User: I want to learn what makes an antibody Fv better against one target. The target sequence is: MKIVYYLKNLKNLPQGVVDFIKRKSKKLEKIEEKEGEGILEIELRKDKETKEKSGIYKVKVIFDTPKRTANIIWGFGKNFYQAINDAFKKLYRSLRR
The starting design, heavy chain (VH) and light chain (VL), is: VH: EVQLVESGGGLVQPGKSLKLSCEASGFTFSLHFMHWVRQAPGRGLESVAYISRFSMNPKYADAVKGRFTVSRDNAKNLLFLQMNILKSEDTAMYYCARFLTADGYWGQGTMVTVSS VL: DIQMTQSPSSLPASLGDRVTINCQASQDINDYVNWYQQKPGKAPKLLIYYASYLEDGVPSRFSGSGSGRDSSFTISSLESEDIGSYYCQQTLELYYTFGPGTKLEIK

Predicted complex (target, then binder):
């Protein structure tokens, strides 16, 4: 499985976030066994910092293989870990249907 | 410096065919979903065709189904639109587009004019 | 395919007006709608994504909402730079489709 990252308002992707995404994506390997090697696209968005309090963290996830149409999944949270967890819960729910 | 450059437009008679090309550079083309979008003079945007990064399950606007075929060559960074049985209502600027997240990248467009 | 309709097709308005543009999908799309502004001769610019989030650099006078098949876009107080065409776009399916557009004109 190839994982592709896109960043908005982030200079670097912290290794802890990368490791968390890899752990959450593990169950996708069972789908790849049946459908062929897939692509997991992850966009991480952070609101621009201002003089005001920080905004919401957003993650967009797209997973596709040669044999399925992709779903676009948005996850949200107070930090990237919460947003990623929200997105993957929704992704796995969508893949069961 | 993402670039999308369309070519192959022109003036054609109704019932004729035309093939559009889009050359992509500045990004890994094979990792992106690709789109053709058109805009008739003084009119709105209309999605024409979509093709996945695996070159599977193309989608078309109802108005062009059976007449247009989208294809891609990931090794050459090329997207194609074969347009058959052209009609006057197909007259438009045709854009090749890459939608990444919320930001889209559009080519300059190539004009197709279908007139007798 | 998800078809999008949009009203009004043309919207003449005065500076300072509150303007609202509506969009309807052929099926439930909930929050999976974006709004774009297009100036003549320019590529469309994203204003709002996922129904209600403002893209960076977009003024707070722009807002949006979406539920079921219905979405709306509002400019709270119209400014002269807001002249242009506005499009909704469904983002539920990767075959993105657009509304037919609304031309916003200053009287």
């Amino acid at each position: 499985m190839k994982i592709v990252y896109y960043l908005k308002n982030l200079k670097n992707l912290p290794q802890g976030v990368v490791d968390f995404i890899k752990r959450k994506s593990k169950k996708l390997e069972k789908i790849e066994e049946k459908e062929g090697e897939g692509i997991l696209e992850i966009e991480l968005r952070k609101d621009k910092e201002t003089k005001e309090k920080s905004g919401i963290y957003k993650v967009k996830v797209i997973f596709d293989t040669p044999k399925r149409t992709a779903n676009i999944i948005w996850g949200f949270g107070k930090n990237f870990y919460q947003a990623i967890n929200d997105a993957f819960k929704k992704l796995y729910r969508s893949l069961r249907r | 410096e993402v670039q999308l450059v369309e070519s192959g437009g022109g003036l054609v008679q109704p019932g004729k065919s035309l093939k559009l090309s889009c050359e992509a550079s500045g990004f890994t083309f094979s990792l992106h979903f690709m789109h053709w979008v058109r805009q008739a003079p003084g009119r709105g945007l209309e999605s024409v065709a979509y093709i996945s990064r695996f070159s599977m399950n193309p989608k078309y606007a109802d108005a062009v189904k059976g007449r247009f075929t989208v294809s891609r060559d990931n090794a050459k960074n090329l997207l194609f639109l074969q347009m058959n049985i052209l009609k006057s209502e197909d007259t438009a600027m045709y854009y090749c587009a890459r939608f990444l997240t919320a930001d889209g990248y559009w080519g300059q467009g190539t004009m197709v004019t279908v007139s007798s | 395919d998800i078809q999008m309709t949009q009203s009004p097709s043309s919207l003449p308005a005065s500076l300072g007006d509150r303007v609202t543009i509506n969009c309807q999908a052929s099926q439930d799309i909930n929050d999976y709608v974006n709004w774009y502004q297009q100036k003549p001769g320019k590529a469309p610019k994203l204003l709002i994504y996922y129904a209600s989030y403002l893209e960076d650099g977009v003024p707070s006078r722009f807002s949006g909402s979406g539920s079921g098949r219905d979405s709306s876009f509002t400019i709270s107080s119209l400014e002269s730079e807001d002249i242009g065409s506005y499009y909704c776009q469904q983002t539920l399916e990767l075959y993105y489709t657009f509304g037919p557009g609304t031309k916003l004109e200053i009287k």
What is this target, and where does the antibody sit on it?

Expert: It is a ribosomal subunit interface protein from unclassified bacteria, and the sequence may be only one domain of it. Everything here, structures and outcomes alike, is computed; nothing has been measured. I mark binder residues H: or L:, numbered sequentially along each chain, and leave target residues without a prefix.

The site is mostly a strand surface with mixed chemistry. Glu41, Glu43 and Asp64 are acidic, Lys8, Arg45, Lys58 and Lys60 are basic, and Ile39, Ile62, Ile72 and Trp74 are greasy. A loop from Thr65 to Ala70 borders it. In the starting model, H:Arg53 forms salt bridges with Glu41 and Asp64, H:Phe54 covers the loop's near end, and light-chain tyrosines gather around Trp74.

User: The first candidate has four substitutions: H:leucine 100 to glutamate, H:alanine 102 to glycine, L:tyrosine 32 to phenylalanine and L:threonine 91 to phenylalanine. What happens?

Expert: H:Leu100 and H:Ala102, in CDR-H3, only graze Glu41 and Glu43/Arg45. L:Tyr32 hydrogen-bonds to the backbone of Ile72 and lies against Trp74, while L:Thr91 lightly meets Ile72. The candidate scores far below the starting design in the prediction, so none of this is kept. The model finds no reliable placement, so there are no new contacts to read. One possible factor is H:Glu100, which brings negative charge towards Glu41.

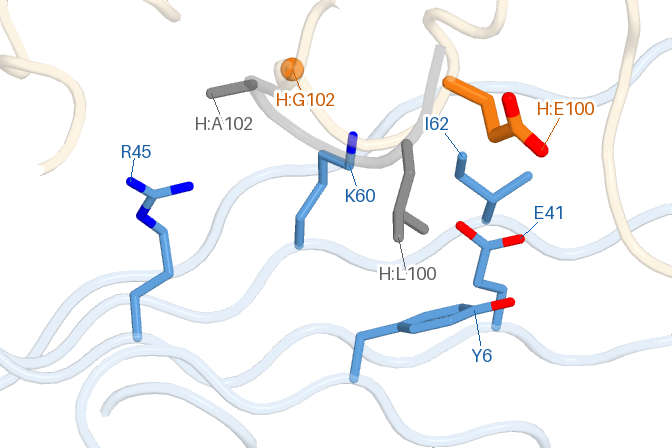
H:leucine 100 to glutamate and H:alanine 102 to glycine, laid onto the earlier design's pose, near Tyr6, Glu41, Arg45, Lys60 and Ile62; old side chains are gray, new ones orange and target residues blue. The close-ups each come from a single predicted structure, whose polar contacts are dashed; only those that persist from model to model count as bonds in the text.

User: Next, still from the starting design: H:methionine 56 to aspartate, L:tyrosine 49 to tryptophan and L:aspartate 56 to glycine?

Expert: H:Met56 brushes Pro66. L:Tyr49, a framework residue, lies against Arg45, Lys58 and Trp74 and hydrogen-bonds to Lys58. L:Asp56 hydrogen-bonds to Asn9. This candidate comes out behind in the prediction and is dropped. L:Trp49 keeps its neighbors but not the hydrogen bond, L:Gly56 has no steady contact, and the salt bridge from H:Asp103 to Lys8 disappears. Fewer polar links to the target probably contribute.

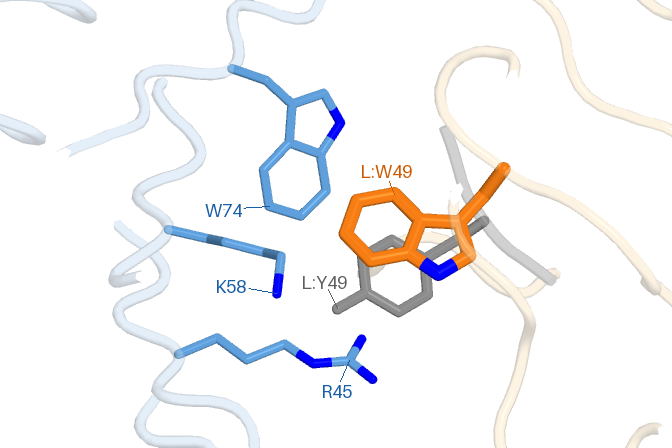
L:tyrosine 49 to tryptophan beside Arg45, Lys58 and Trp74.

User: And H:leucine 31 to tyrosine, H:alanine 102 to valine and L:threonine 91 to serine?

Expert: H:Leu31, in CDR-H1, rests on Val4; the other two make only light contacts. The prediction puts this candidate level with the best design so far, which is still the starting one, and the substitutions are not carried forward. H:Tyr31 still rests on Val4, L:Ser91 still grazes Ile72, and H:Val102 gains contact with Tyr6, Lys8 and Glu43. Those extra contacts bring no visible gain, and the model doesn't show why.

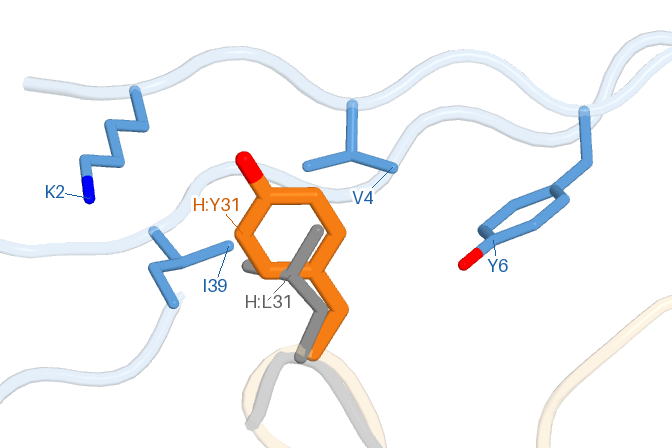
H:leucine 31 to tyrosine near Lys2, Val4, Tyr6 and Ile39.

User: What about H:arginine 53 to phenylalanine, H:leucine 100 to tryptophan and H:alanine 102 to glutamine?

Expert: H:Arg53, in CDR-H2, is the residue paired with Glu41 and Asp64, and it also covers Ile39. The candidate scores below the starting design, which stays in place. H:Trp100 spreads over Tyr6, Glu41, Lys60 and Ile62, and H:Gln102 hydrogen-bonds to Arg45. H:Phe53 still touches Ile39 and Asp64, but it has no charge to offer the acids, which may outweigh the added contact.

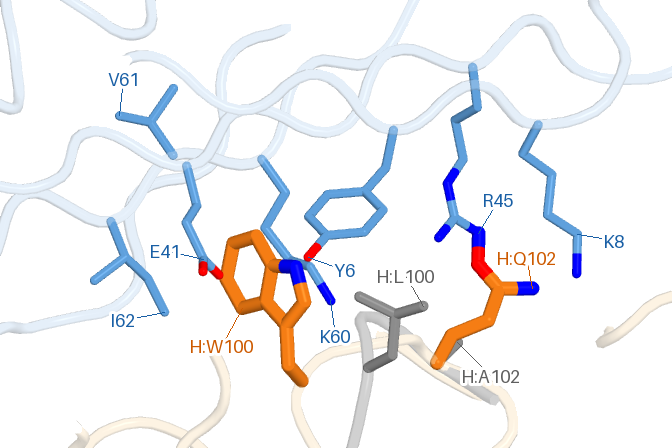
H:leucine 100 to tryptophan and H:alanine 102 to glutamine near Tyr6, Lys8, Glu41, Arg45, Lys60, Val61 and Ile62.

User: Now H:phenylalanine 33 to leucine, H:phenylalanine 99 to leucine, H:alanine 102 to glycine and L:leucine 94 to tyrosine?

Expert: H:Phe33 rests on Ile62 and Asp64, H:Phe99 has no steady target contact, and L:Leu94 sits on Ile62, Ala70 and Ile72. This one comes out ahead in the prediction, so all four substitutions are carried forward. H:Leu33 touches the target more lightly, the backbone of H:Gly102 hydrogen-bonds to Glu43 and Arg45, and L:Tyr94 moves onto Thr69. H:Thr101 also gains a hydrogen bond to Glu41. Smaller side chains in the heavy chain may let the loops settle closer, but no single substitution can be credited.

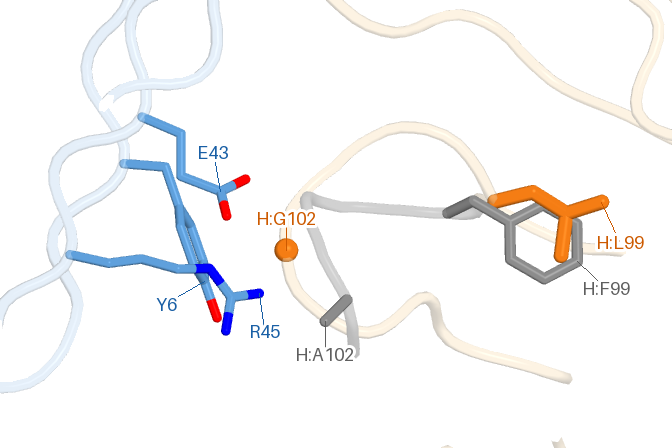
H:alanine 102 to glycine and H:phenylalanine 99 to leucine, with the old binder laid onto the new pose, near Tyr6, Glu43 and Arg45.

User: From that new best design so far: H:methionine 56 to serine, H:threonine 101 to serine, L:tyrosine 32 to arginine and L:leucine 92 to tyrosine?

Expert: H:Met56 now rests on Pro66, H:Thr101 contacts Tyr6 and Glu41, L:Tyr32 engages Trp74 and its backbone, and L:Leu92 grazes Ile72. The prediction places the candidate far below the best design so far, and it is rejected. H:Ser56 hydrogen-bonds to the backbone of Pro66, and H:Ser101 keeps its bond to Glu41. L:Arg32, however, has no steady contact; losing an aromatic ring beside Trp74 is a likely part of the cost.

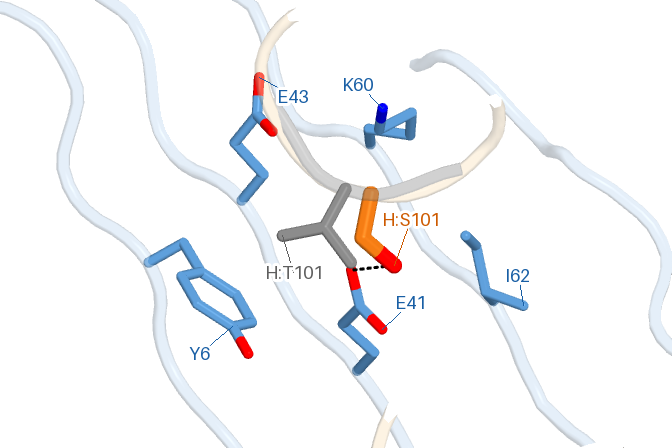
H:threonine 101 to serine near Tyr6, Glu41, Glu43, Lys60 and Ile62.

User: H:arginine 53 to tyrosine, H:aspartate 103 to phenylalanine and L:tyrosine 50 to phenylalanine?

Expert: H:Arg53 holds Glu41 and Asp64, H:Asp103 forms salt bridges with Lys8 and Arg45, and L:Tyr50 lies against Trp74 and Phe76. Far behind, says the prediction, and the best design so far stands. No dependable pose emerges. The candidate gives up charged partners on both sides of the site, a plausible reason for the fall.

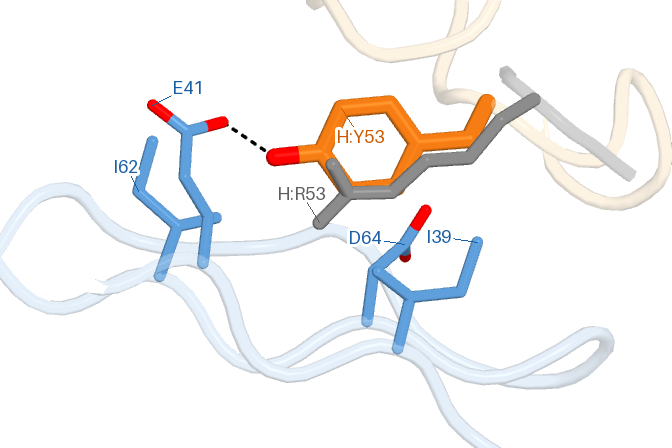
H:arginine 53 to tyrosine near Ile39, Glu41, Ile62 and Asp64.

User: H:serine 30 to methionine, L:tyrosine 49 to lysine and L:glutamate 93 to aspartate?

Expert: H:Ser30 and L:Glu93 make light contact with Ile39 and Ile72, while L:Tyr49 covers Arg45, Lys58 and Trp74. Again the candidate scores far below the best design so far and is set aside, without a trustworthy pose. L:Lys49 would bring positive charge close to Arg45 and Lys58, so repulsion may be involved.

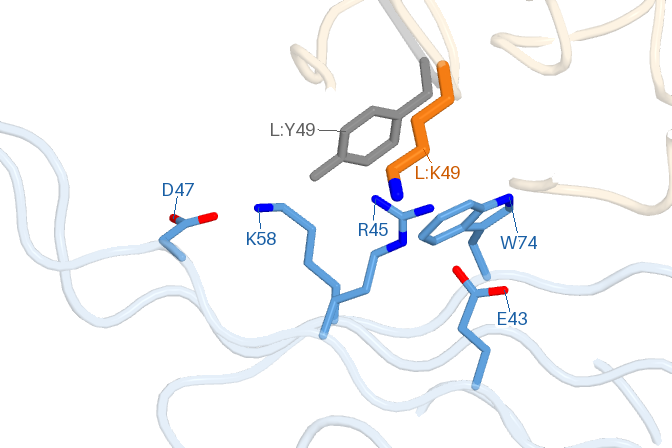
L:tyrosine 49 to lysine, laid onto the earlier design's pose, near Glu43, Arg45, Asp47, Lys58 and Trp74.

User: H:arginine 53 to lysine, H:phenylalanine 54 to glycine, H:asparagine 57 to tyrosine and L:glutamate 93 to tyrosine?

Expert: Three of these are in CDR-H2. Besides H:Arg53, H:Phe54 covers Gly38, Ile39, Asp64, Thr65 and Pro66, and H:Asn57 hydrogen-bonds to the backbone of Pro66. In the prediction this candidate falls far behind, and nothing is kept. The binder can't be placed with confidence. H:Lys53 preserves the positive charge, so the loss of the large H:Phe54 side chain is a reasonable suspect, though not an isolated one.

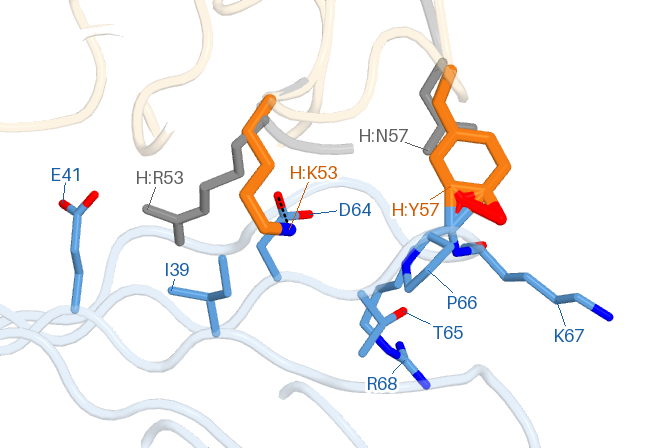
H:arginine 53 to lysine and H:asparagine 57 to tyrosine near Ile39, Glu41, Asp64, Thr65, Pro66, Lys67 and Arg68.

User: H:arginine 53 to phenylalanine again, with H:glycine 102 to isoleucine, L:aspartate 56 to glutamate and L:tyrosine 96 to asparagine?

Expert: H:Gly102 bonds through its backbone to Glu43 and Arg45, L:Asp56 reaches Lys8 and Asn9, and L:Tyr96 rests on Ile72. The outcome is a large drop in predicted rank, so the best design so far is unchanged. The pose is too uncertain to interpret. As before, phenylalanine at H:53 can't supply the charge that Glu41 and Asp64 were paired with, which may be part of the problem.

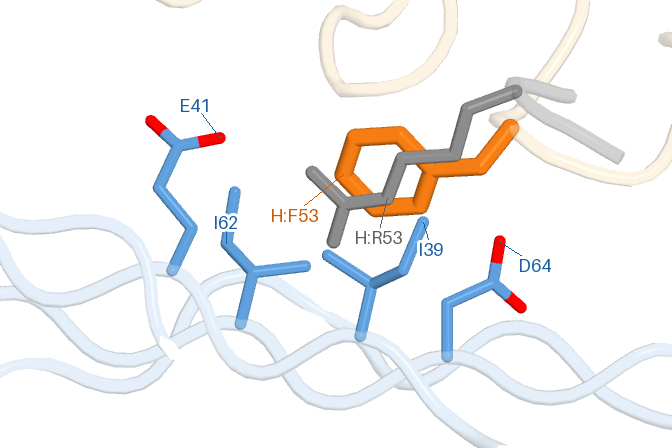
H:arginine 53 to phenylalanine near Ile39, Glu41, Ile62 and Asp64.

User: H:methionine 56 to serine, H:leucine 100 to tyrosine and L:leucine 92 to tyrosine?

Expert: H:Met56 rests on Pro66. H:Leu100 touches Ile62 and Ile72 and bonds through its backbone to Lys60. L:Leu92 grazes Ile72. This candidate scores above the best design so far and replaces it, with all three substitutions carried forward. H:Ser56 hydrogen-bonds to the backbone of Pro66, H:Tyr100 keeps the Lys60 bond and the Ile72 contact, and H:His32 now engages Tyr6. The small polar serine seems to suit the loop, but the gain belongs to the set.

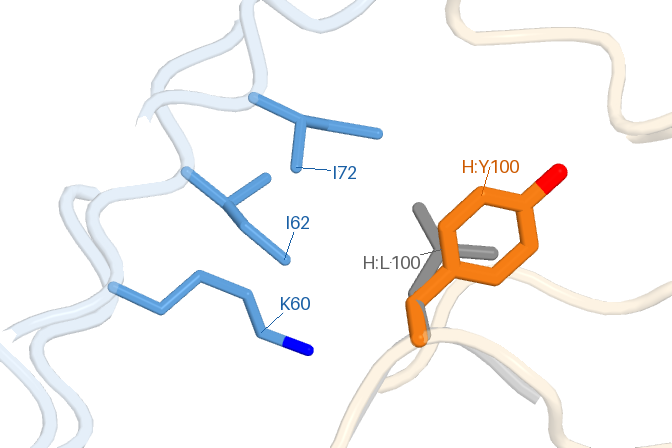
H:leucine 100 to tyrosine near Lys60, Ile62 and Ile72.

User: Building on that: H:tyrosine 100 to lysine, H:glycine 102 to glutamine and L:tyrosine 53 to isoleucine?

Expert: H:Tyr100 lies on Ile72, H:Gly102 bonds through its backbone to Glu43, and L:Tyr53 covers Lys58 and Phe76. The prediction ranks the candidate far lower, and the substitutions are discarded. It yields no firm pose. H:Lys100 would put a positive charge near Lys60, a possible source of strain.

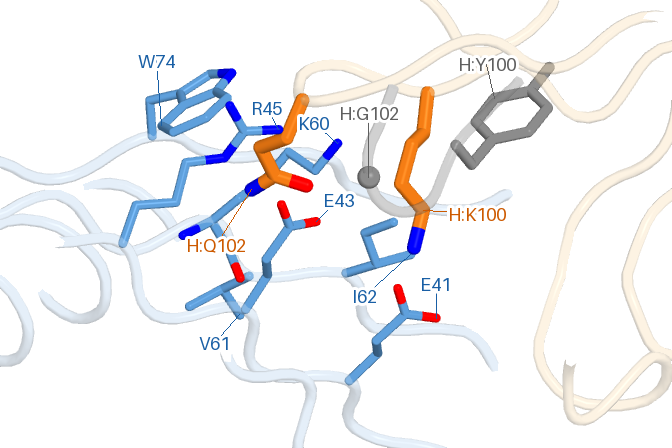
H:tyrosine 100 to lysine and H:glycine 102 to glutamine, laid onto the earlier design's pose, near Glu41, Glu43, Arg45, Lys60, Val61, Ile62 and Trp74.

User: H:serine 52 to threonine, L:tyrosine 32 to phenylalanine, L:tyrosine 49 to glycine and L:tyrosine 94 to leucine?

Expert: H:Ser52 grazes Asp64, L:Tyr32 and L:Tyr49 both meet Trp74, and L:Tyr94 rests on Thr69 and Ala70. It comes out far behind in the prediction, and the best design so far remains. The whole pose shifts. L:Phe32 still covers Trp74 and L:Leu94 reaches Ala70, Asn71 and Ile72, but L:Gly49 touches nothing steadily. The missing side chain there is a likely contributor.

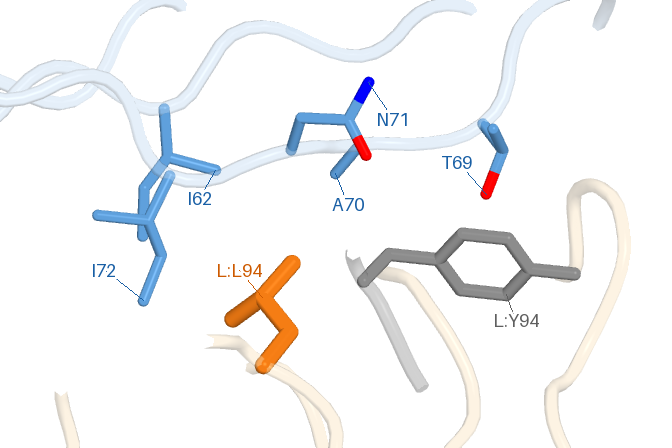
L:tyrosine 94 to leucine near Ile62, Thr69, Ala70, Asn71 and Ile72.

User: H:aspartate 103 to isoleucine, L:tyrosine 32 to phenylalanine, L:tyrosine 53 to glutamine and L:glutamate 55 to arginine?

Expert: H:Asp103 pairs with Lys8, and L:Glu55 with Lys8 and Arg45; L:Tyr32 and L:Tyr53 lie on the aromatic side of the site. The candidate ranks far below the best design so far, so it goes no further. The pose moves, and H:Ile103 and L:Arg55 have no steady contact. Removing two acids that faced basic residues probably hurts, though L:Gln53 also loses its place on Lys58 and Phe76.

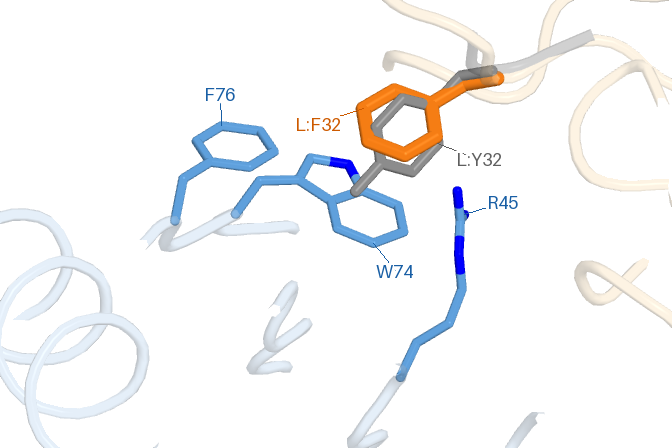
L:tyrosine 32 to phenylalanine, with the old binder laid onto the new pose, near Arg45, Trp74 and Phe76.

User: H:threonine 101 to serine, H:aspartate 103 to asparagine and L:aspartate 31 to glutamate?

Expert: H:Thr101 touches Tyr6 and hydrogen-bonds to Glu41, H:Asp103 pairs with Lys8, and L:Asp31 has no steady contact. In the prediction the candidate lands behind, and its substitutions are left out. H:Ser101 only skims Glu43 and Lys60, and H:Asn103 skims Lys8. Asparagine is polar but uncharged, so it can't keep the salt bridge.

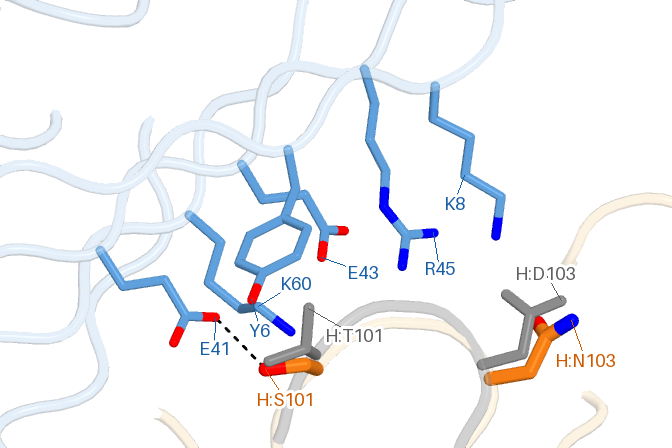
H:threonine 101 to serine and H:aspartate 103 to asparagine near Tyr6, Lys8, Glu41, Glu43, Arg45 and Lys60.

User: So which design finishes as the best?

Expert: The one that introduced H:Ser56, H:Tyr100 and L:Tyr92, on top of the earlier H:Leu33, H:Leu99, H:Gly102 and L:Tyr94. It is predicted to rank far above the starting design, with a confidently modelled interface. Its sequences are: VH: EVQLVESGGGLVQPGKSLKLSCEASGFTFSLHLMHWVRQAPGRGLESVAYISRFSSNPKYADAVKGRFTVSRDNAKNLLFLQMNILKSEDTAMYYCARLYTGDGYWGQGTMVTVSS VL: DIQMTQSPSSLPASLGDRVTINCQASQDINDYVNWYQQKPGKAPKLLIYYASYLEDGVPSRFSGSGSGRDSSFTISSLESEDIGSYYCQQTYEYYYTFGPGTKLEIK

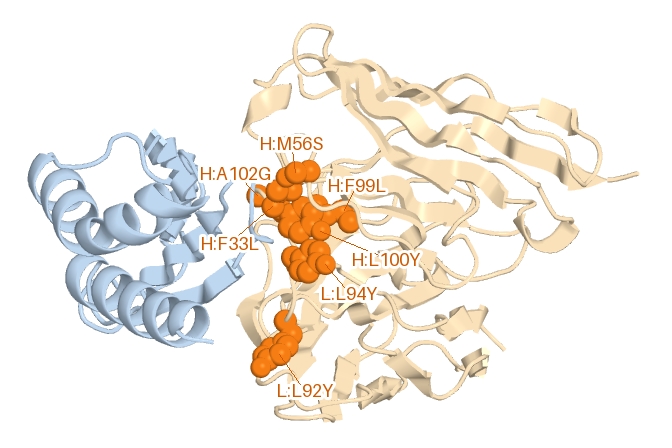
The whole final complex, with the target pale blue, the binder pale orange and the side chains that differ from the start as orange spheres.

User: What does this target want from a binder?

Expert: The predictions favor matching its charges. Keep arginine at H:53 for Glu41 and Asp64: phenylalanine, tyrosine and lysine there all appeared in losing candidates, always with other substitutions. Keep acids at H:103 and L:55 to face Lys8 and Arg45; phenylalanine, isoleucine and asparagine at H:103 all came with losses.

Around Trp74 and Phe76, they favor tyrosines at L:32, L:49, L:50 and L:53. Avoid lysine or glycine at L:49; even tryptophan fared worse, in company. At the loop, keep the broad aromatic H:Phe54, with small polar H:Ser56 and H:Asn57 bonding to backbone.

In CDR-H3, tyrosine at H:100 and glycine at H:102 belong to the best design, while charged residues at H:100 and glutamine or isoleucine at H:102 sat in losing sets. More contact alone is no guide: the tryptophan at H:100 gained plenty and its candidate still ranked lower. Since substitutions were always tried in groups, treat each of these as a lead to test singly.